# Residue replacements in a nanobody against a DUF4253 protein

The target is a DUF4253 domain-containing protein from Actinomycetes.

Target sequence: MGWQGPVNHHPPSPLSAMLRSWEDRFGVRVVRVGFDTLDVSVAAPPVTEEHALHVAAEHFAFCPDNVQQGPETLREYAKAIQGGNSWSFWWD

Starting nanobody, numbered sequentially rather than by an antibody scheme: QVQLVESGGGLVQPRGSLRLSCAASGFTFSIFAMSWYRQAPGKEREMVSTIRSGGGSTNYSDSVKGRFTISRDNAKNTVYLHMNSLKPEDTAVYYCNAHFPFDGPWGQGTQVTVSS

All structures and binding effects described here, however believable, are computed and have not been measured.

## Arg52→Lys

What happens when Arg52, in the nanobody's CDR2, becomes lysine? Predicted affinity is lower than for the starting design, which remains the reference. Both side chains lie against the target's Gln69 and form a salt bridge with its Asp92, so the contacts do not explain the loss.

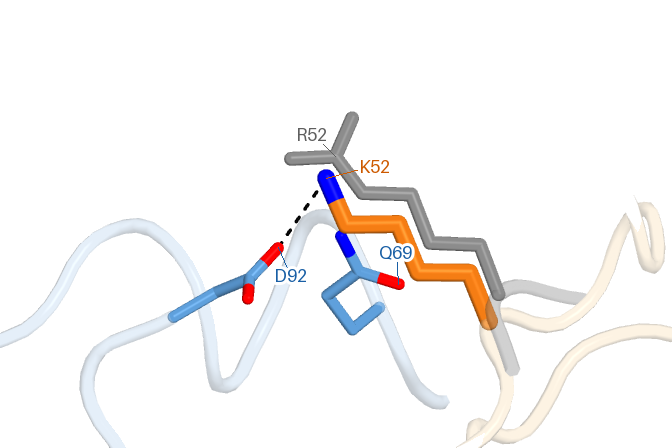
Arg52→Lys, with the old side chain in gray, the new one in orange, and target residues Gln69 and Asp92 in blue. Dashes in these pictures mark polar contacts in a single prediction; a bond that most other predictions lack is treated as absent in the text.

## Arg52→Lys + Pro101→Ser

How does the same lysine fare alongside serine at CDR3 position 101? This mutant is expected to be a far weaker binder, and it cannot be placed reliably on the target. In the reference, Pro101 rests on target Tyr77 and Ile81, and its backbone hydrogen-bonds to that of target Ser88. Lysine alone costs less, which suggests that removing the proline adds to the damage.

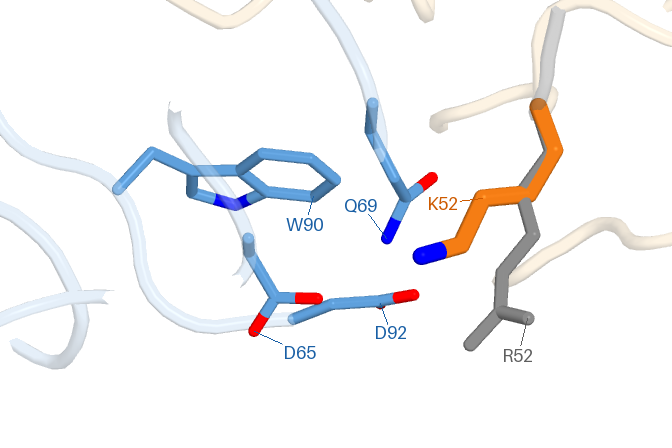
Arg52→Lys near target Asp65, Gln69, Trp90 and Asp92, with the mutant overlaid on the reference pose.

## Ile31→Lys + Phe32→Tyr

What comes of placing lysine and tyrosine side by side in CDR1? Predicted affinity is higher, and this mutant becomes the reference. Ile31 lies against target Gly70, Pro71 and Glu72, whereas Lys31 touches Glu72 and makes a main-chain hydrogen bond with Gly70. Tyr32 keeps the phenylalanine's contacts with target Gly70 and Pro71. A positive charge plausibly suits the nearby glutamate, but this comparison cannot divide the credit between the replacements.

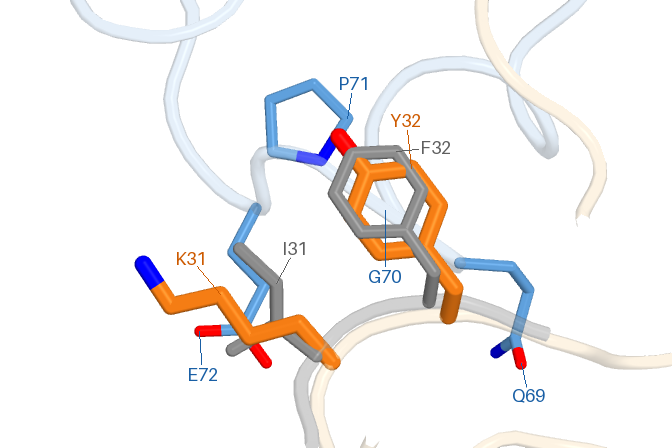
Ile31→Lys + Phe32→Tyr beside target Gln69, Gly70, Pro71 and Glu72.

## Tyr32→Met

How does methionine compare with tyrosine at position 32? It gives a lower predicted affinity, so Tyr32 stays. Met32 reaches target Gly70 but no longer Pro71, which the nanobody's Pro101 now touches, and Lys31 loses its backbone bond to the target. A flat ring probably supports this glycine-proline stretch better than a flexible chain does.

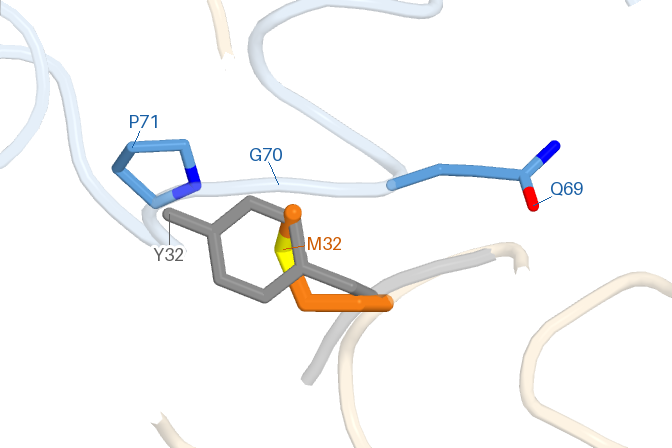
Tyr32→Met with target Gln69, Gly70 and Pro71.

## Pro101→Asn

What does asparagine do in place of Pro101? Predicted affinity is much lower, and no dependable bound arrangement emerges. The reference proline sits on target Tyr77 and pairs its backbone with target Ser88. Asparagine is polar and more flexible, so it may sacrifice both the nonpolar contact and the loop shape behind that pairing.

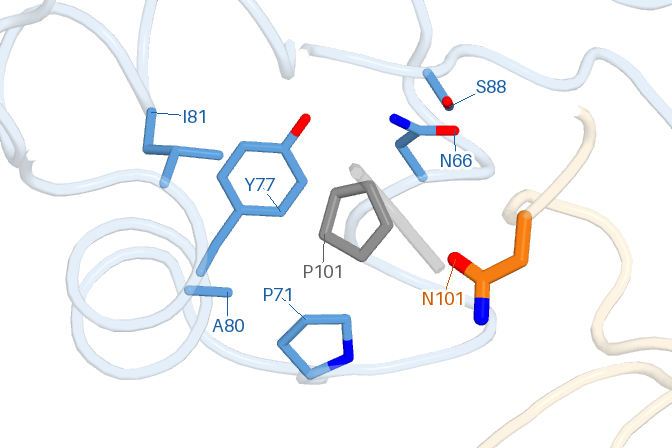
Pro101→Asn overlaid on the reference pose, among target Asn66, Pro71, Tyr77, Ala80, Ile81 and Ser88.

## Lys31→Trp + Tyr32→Leu

How does CDR1 respond to tryptophan and leucine? The mutant is expected to be a weaker binder than the reference. Trp31 meets target Pro71 and Glu76, giving up the lysine's contact with Glu72 and its backbone bond to Gly70. Leu32 keeps target Gly70 but loses Pro71. Either replacement could be responsible.

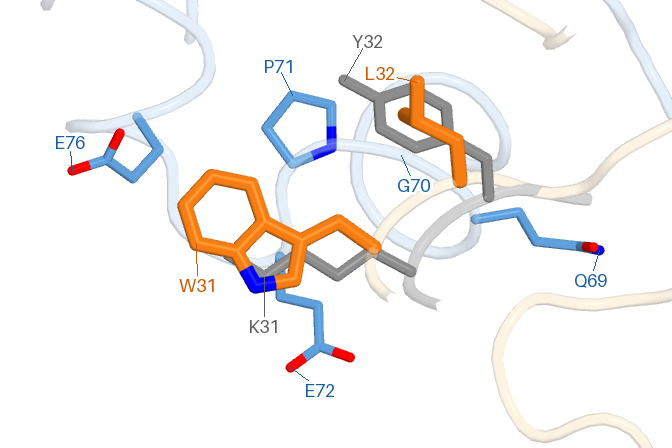
Lys31→Trp + Tyr32→Leu with target Gln69, Gly70, Pro71, Glu72 and Glu76.

## Pro101→Tyr

What if position 101 carries an aromatic ring? Predicted affinity is far lower, and the mutant's placement is too uncertain to assign contacts. Tyrosine could in principle stack on target Tyr77, but it is much larger than proline and lacks the backbone restraint that may favor the bond to target Ser88.

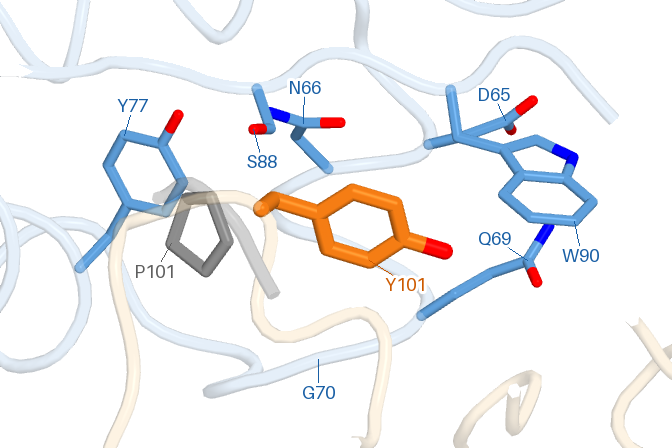
Pro101→Tyr with target Asp65, Asn66, Gln69, Gly70, Tyr77, Ser88 and Trp90.

## Pro101→Met + Phe102→Leu

What follows when both CDR3 residues change but stay nonpolar? A much weaker binder is expected, with no trustworthy model of the complex. In the reference, Pro101 and Phe102 cover Tyr77 and Ala80 on a target helix. Losing proline could account for the whole drop, so little can be concluded about Leu102.

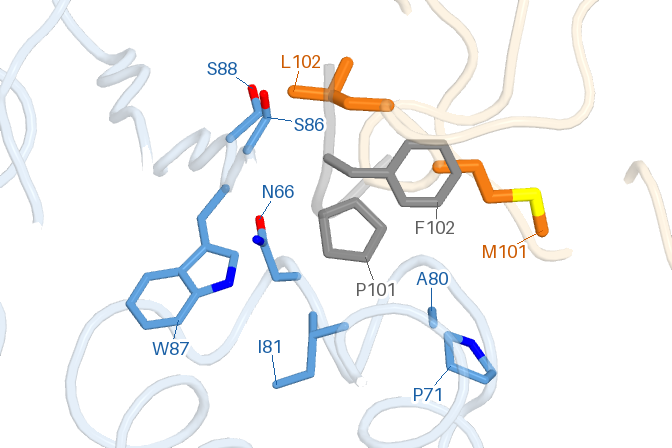
Pro101→Met + Phe102→Leu with target Asn66, Pro71, Ala80, Ile81, Ser86, Trp87 and Ser88.

## Arg52→Lys with Lys31 and Tyr32 present

How does lysine at position 52 perform in the current reference? Predicted affinity is about the same, and Arg52 is kept. Lysine preserves the contact with target Gln69 and the salt bridge to target Asp92, though it packs less against the aspartate. Its penalty in the starting design does not recur, for reasons the contacts leave unclear.

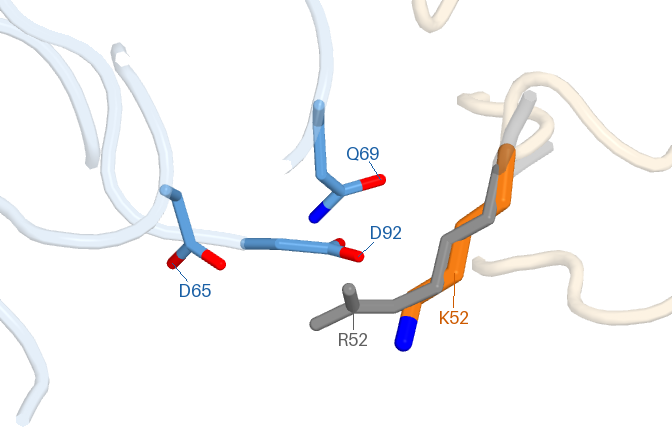
Arg52→Lys beside target Asp65, Gln69 and Asp92.

## Lys31→Arg

Does it matter which positive residue occupies position 31? The mutant is expected to bind about as well as the reference, which keeps Lys31. Arginine reproduces both the backbone bond to target Gly70 and the contact with target Glu72. Either long, basic side chain appears to suit this acidic spot.

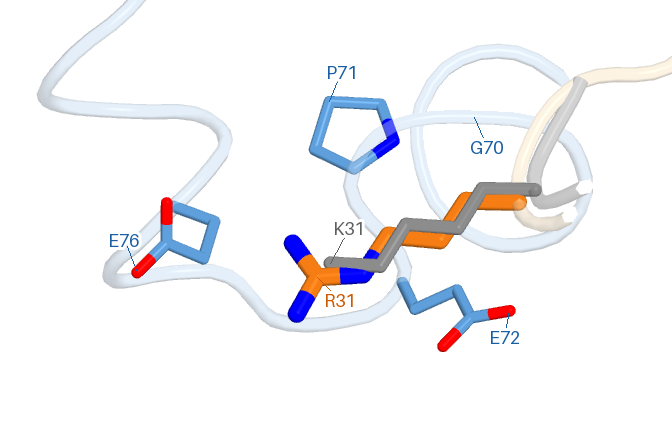
Lys31→Arg with target Gly70, Pro71, Glu72 and Glu76.

## Tyr32→Gly + Arg52→Asp

What is the effect of glycine at 32 together with aspartate at 52? Predicted affinity is far lower, and the nanobody has no well-defined position on the target. Glycine removes the ring that lies on target Gly70 and Pro71, while aspartate puts a negative charge where arginine pairs with target Asp92. Lost packing and repulsion are both plausible causes, but neither is tested alone.

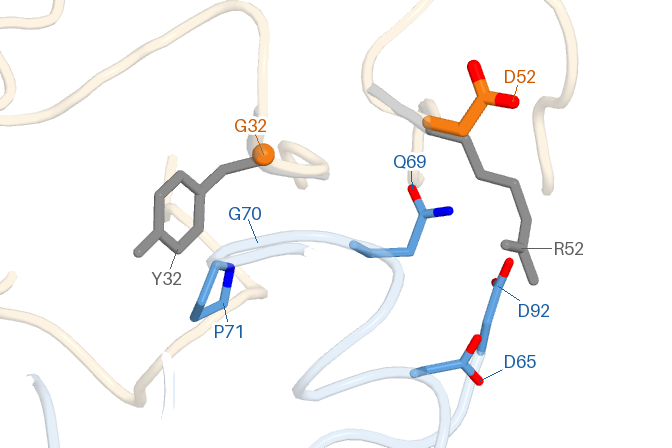
Tyr32→Gly + Arg52→Asp overlaid on the reference pose, with target Asp65, Gln69, Gly70, Pro71 and Asp92.

## Lys31→Ile + Ser53→Ala

What happens when isoleucine returns to 31 and CDR2's Ser53 becomes alanine? The pair is expected to make a weaker binder. Ile31 touches target Gly70 and Glu72 but lacks the lysine's backbone bond. Ser53 has a backbone hydrogen bond with target Gln69, which Ala53 only grazes. Each site loses a hydrogen bond, so the cost cannot be assigned to just one.

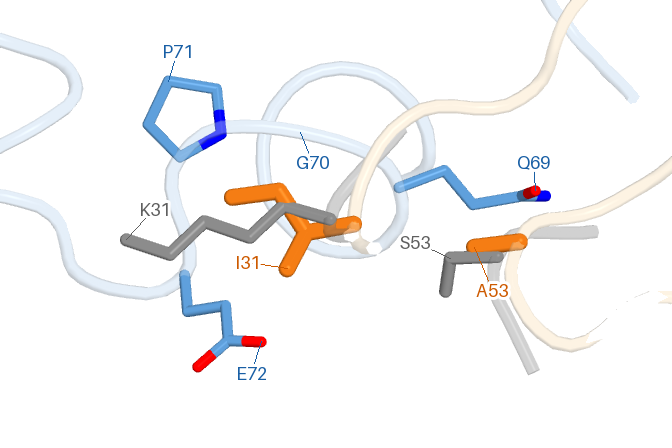
Lys31→Ile + Ser53→Ala with target Gln69, Gly70, Pro71 and Glu72.

## Ala33→Gln

How does glutamine fare at CDR1 position 33? Predicted affinity is lower. Ala33 fits against target Gln69 and Trp90 and shares a main-chain hydrogen bond with Gln69. Gln33 loses that bond and hardly reaches either residue. The nanobody's Thr50 also comes off target Trp90, although its Pro101 gains contact with target Ala80. The longer side chain seems to push apart a closely fitted patch.

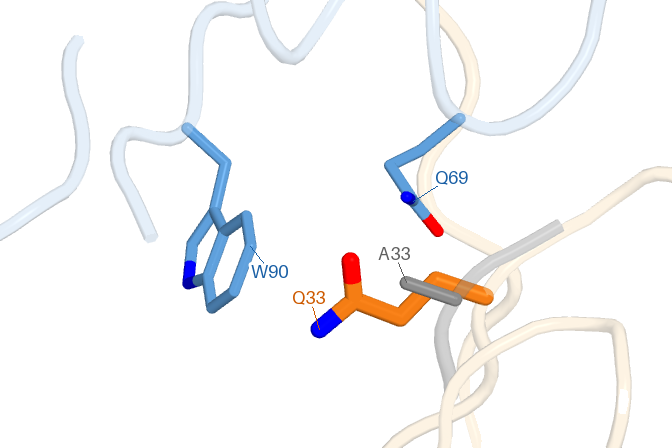
Ala33→Gln beside target Gln69 and Trp90.

## Arg52→Leu

What results from an uncharged leucine at position 52? Predicted affinity is essentially unchanged, and the reference retains arginine. The salt bridge disappears, but leucine still touches target Gln69 and Asp92 and adds Trp90, while the nanobody's Ser53 gains a hydrogen bond to Gln69. These gains may offset the lost charge pair.

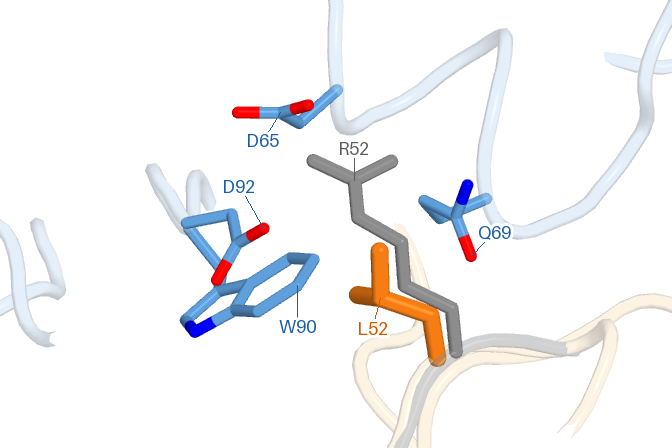
Arg52→Leu with target Asp65, Gln69, Trp90 and Asp92.

## Tyr32→Asn + Arg52→Lys

How does asparagine at 32 combine with lysine at 52? This mutant is expected to be a weaker binder. Asn32 merely brushes target Gln69 and Gly70, and the nanobody's Lys31 loses its backbone bond to Gly70. Lys52 touches target Gln69 but here makes no salt bridge. Since that lysine alone is neutral in this reference, losing the tyrosine is the likelier cause.

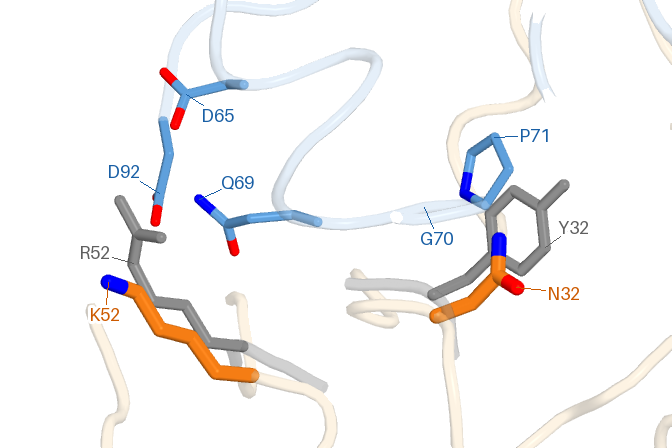
Tyr32→Asn + Arg52→Lys with target Asp65, Gln69, Gly70, Pro71 and Asp92.

## Tyr32→Arg + Pro101→Leu

What about arginine at 32 with leucine at 101? Predicted affinity is much lower, with no credible binding geometry. The replacements remove both the ring on target Gly70 and Pro71 and the proline on target Tyr77, so this mutant cannot show what each costs.

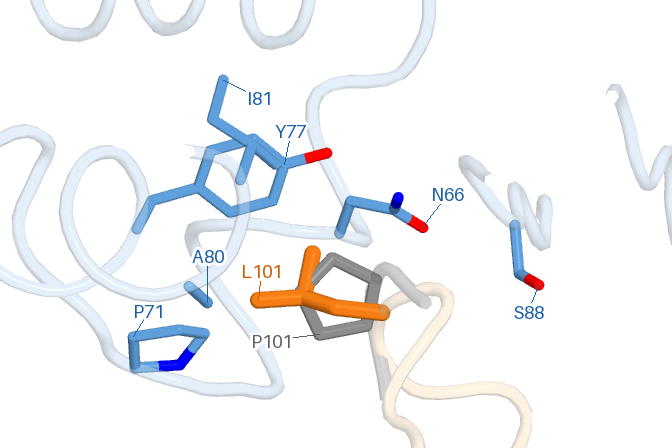
Pro101→Leu in the double mutant, with target Asn66, Pro71, Tyr77, Ala80, Ile81 and Ser88.

## Pro101→Leu

What does leucine at 101 do by itself? It too is expected to be a far weaker binder and cannot be positioned reliably, so Arg32 is not needed to explain the previous result. Nonpolar character alone appears insufficient beside target Tyr77. Proline's compact ring probably matters because it shapes the backbone for pairing with target Ser88.

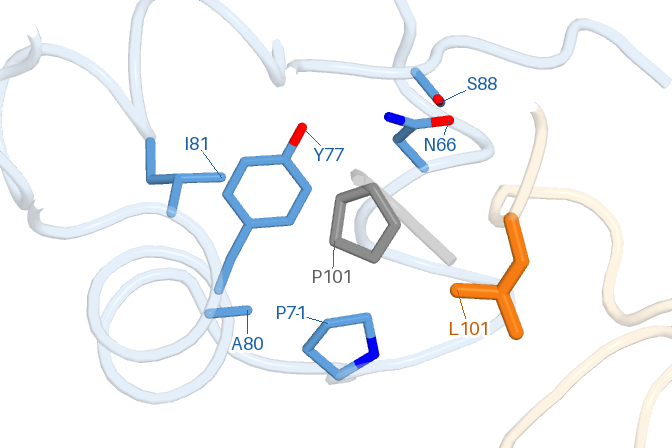
Pro101→Leu overlaid on the reference pose, with target Asn66, Pro71, Tyr77, Ala80, Ile81 and Ser88.

## Lys31→Leu

How does leucine compare with lysine at position 31? The predicted affinity is lower. Leu31 only skims target Gly70, Pro71 and Glu72, and the backbone bond to Gly70 is gone. The nanobody's Arg52 also stops packing against target Asp92. This single replacement supports the idea that position 31 prefers a long, basic side chain to a hydrophobic one.

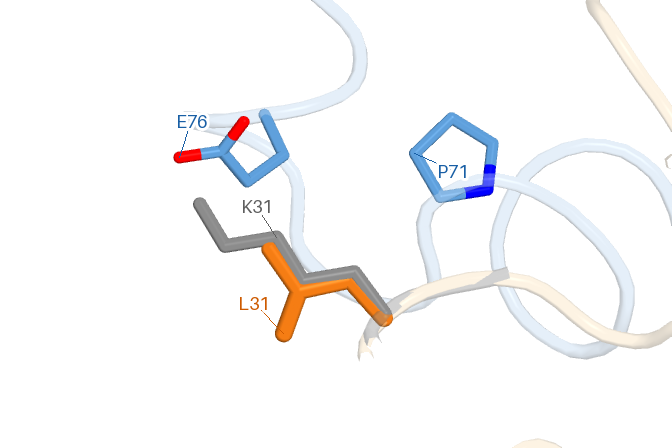
Lys31→Leu near target Pro71 and Glu76, with the reference nanobody overlaid on the mutant's pose.

## Asp103→Ser

What changes when CDR3's Asp103 becomes serine? The mutant is expected to be a stronger binder and becomes the reference. Both residues make a backbone hydrogen bond with target Ser86, and the new contact appears elsewhere, as a hydrogen bond from the nanobody's framework Tyr37 to target Asp36. A smaller, neutral residue may let the nanobody settle differently, though the contacts at 103 do not themselves explain the gain.

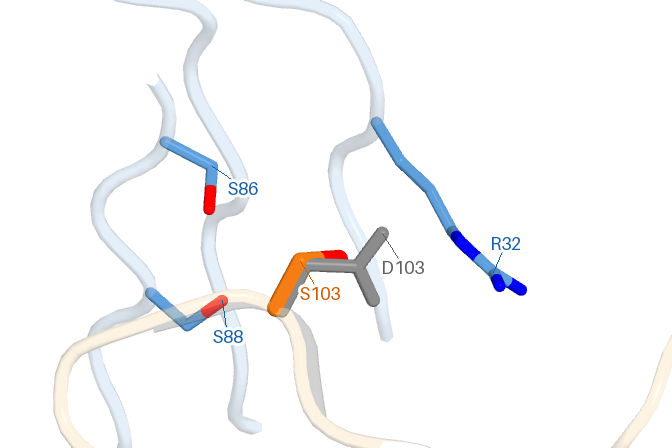
Asp103→Ser with target Arg32, Ser86 and Ser88.

## Ile31→Lys + Phe32→Tyr + Asp103→Ser

The best design overall carries these three replacements. Its predicted affinity is higher than that of the starting nanobody, and its interface is modelled with moderate confidence.

Final sequence: QVQLVESGGGLVQPRGSLRLSCAASGFTFSKYAMSWYRQAPGKEREMVSTIRSGGGSTNYSDSVKGRFTISRDNAKNTVYLHMNSLKPEDTAVYYCNAHFPFSGPWGQGTQVTVSS

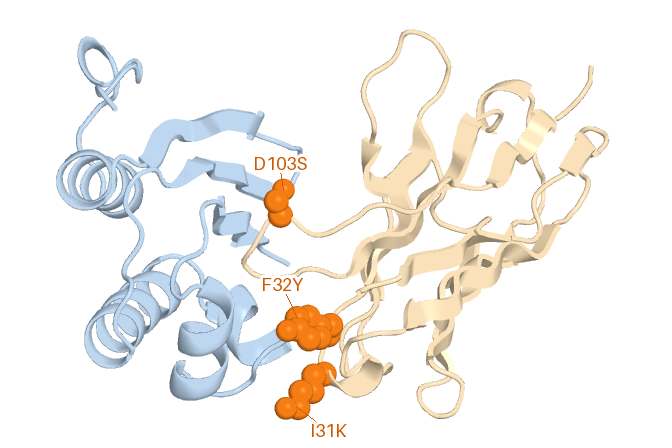
The whole final complex, with the target in pale blue, the nanobody in pale orange, and the side chains of Lys31, Tyr32 and Ser103 as orange spheres.

## What this target wants from a binder

The predictions favor proline at nanobody position 101 above all. It rests on target Tyr77 and, with residues 102 and 103, hydrogen-bonds to the target strand bearing Ser86 and Ser88. Every mutant lacking it has much lower predicted affinity. At 103, serine is favored over aspartate.

In CDR1, which follows the target from Gln69 to Glu72, the predictions favor lysine or arginine at 31, an aromatic ring at 32 and a small alanine at 33. This combination preserves backbone hydrogen bonds to target Gly70 and Gln69. Position 52 in CDR2 is more tolerant, accepting arginine, lysine or leucine once Lys31 and Tyr32 are present. The nanobody's Ser53 and Phe102 are reasonable to keep, although neither is replaced alone.

The predictions argue against replacing Pro101, putting a hydrophobic residue at 31, removing the ring at 32 or enlarging 33 to glutamine. A negative charge at 52, facing target Asp92, also looks risky, though that evidence comes only from a double mutant.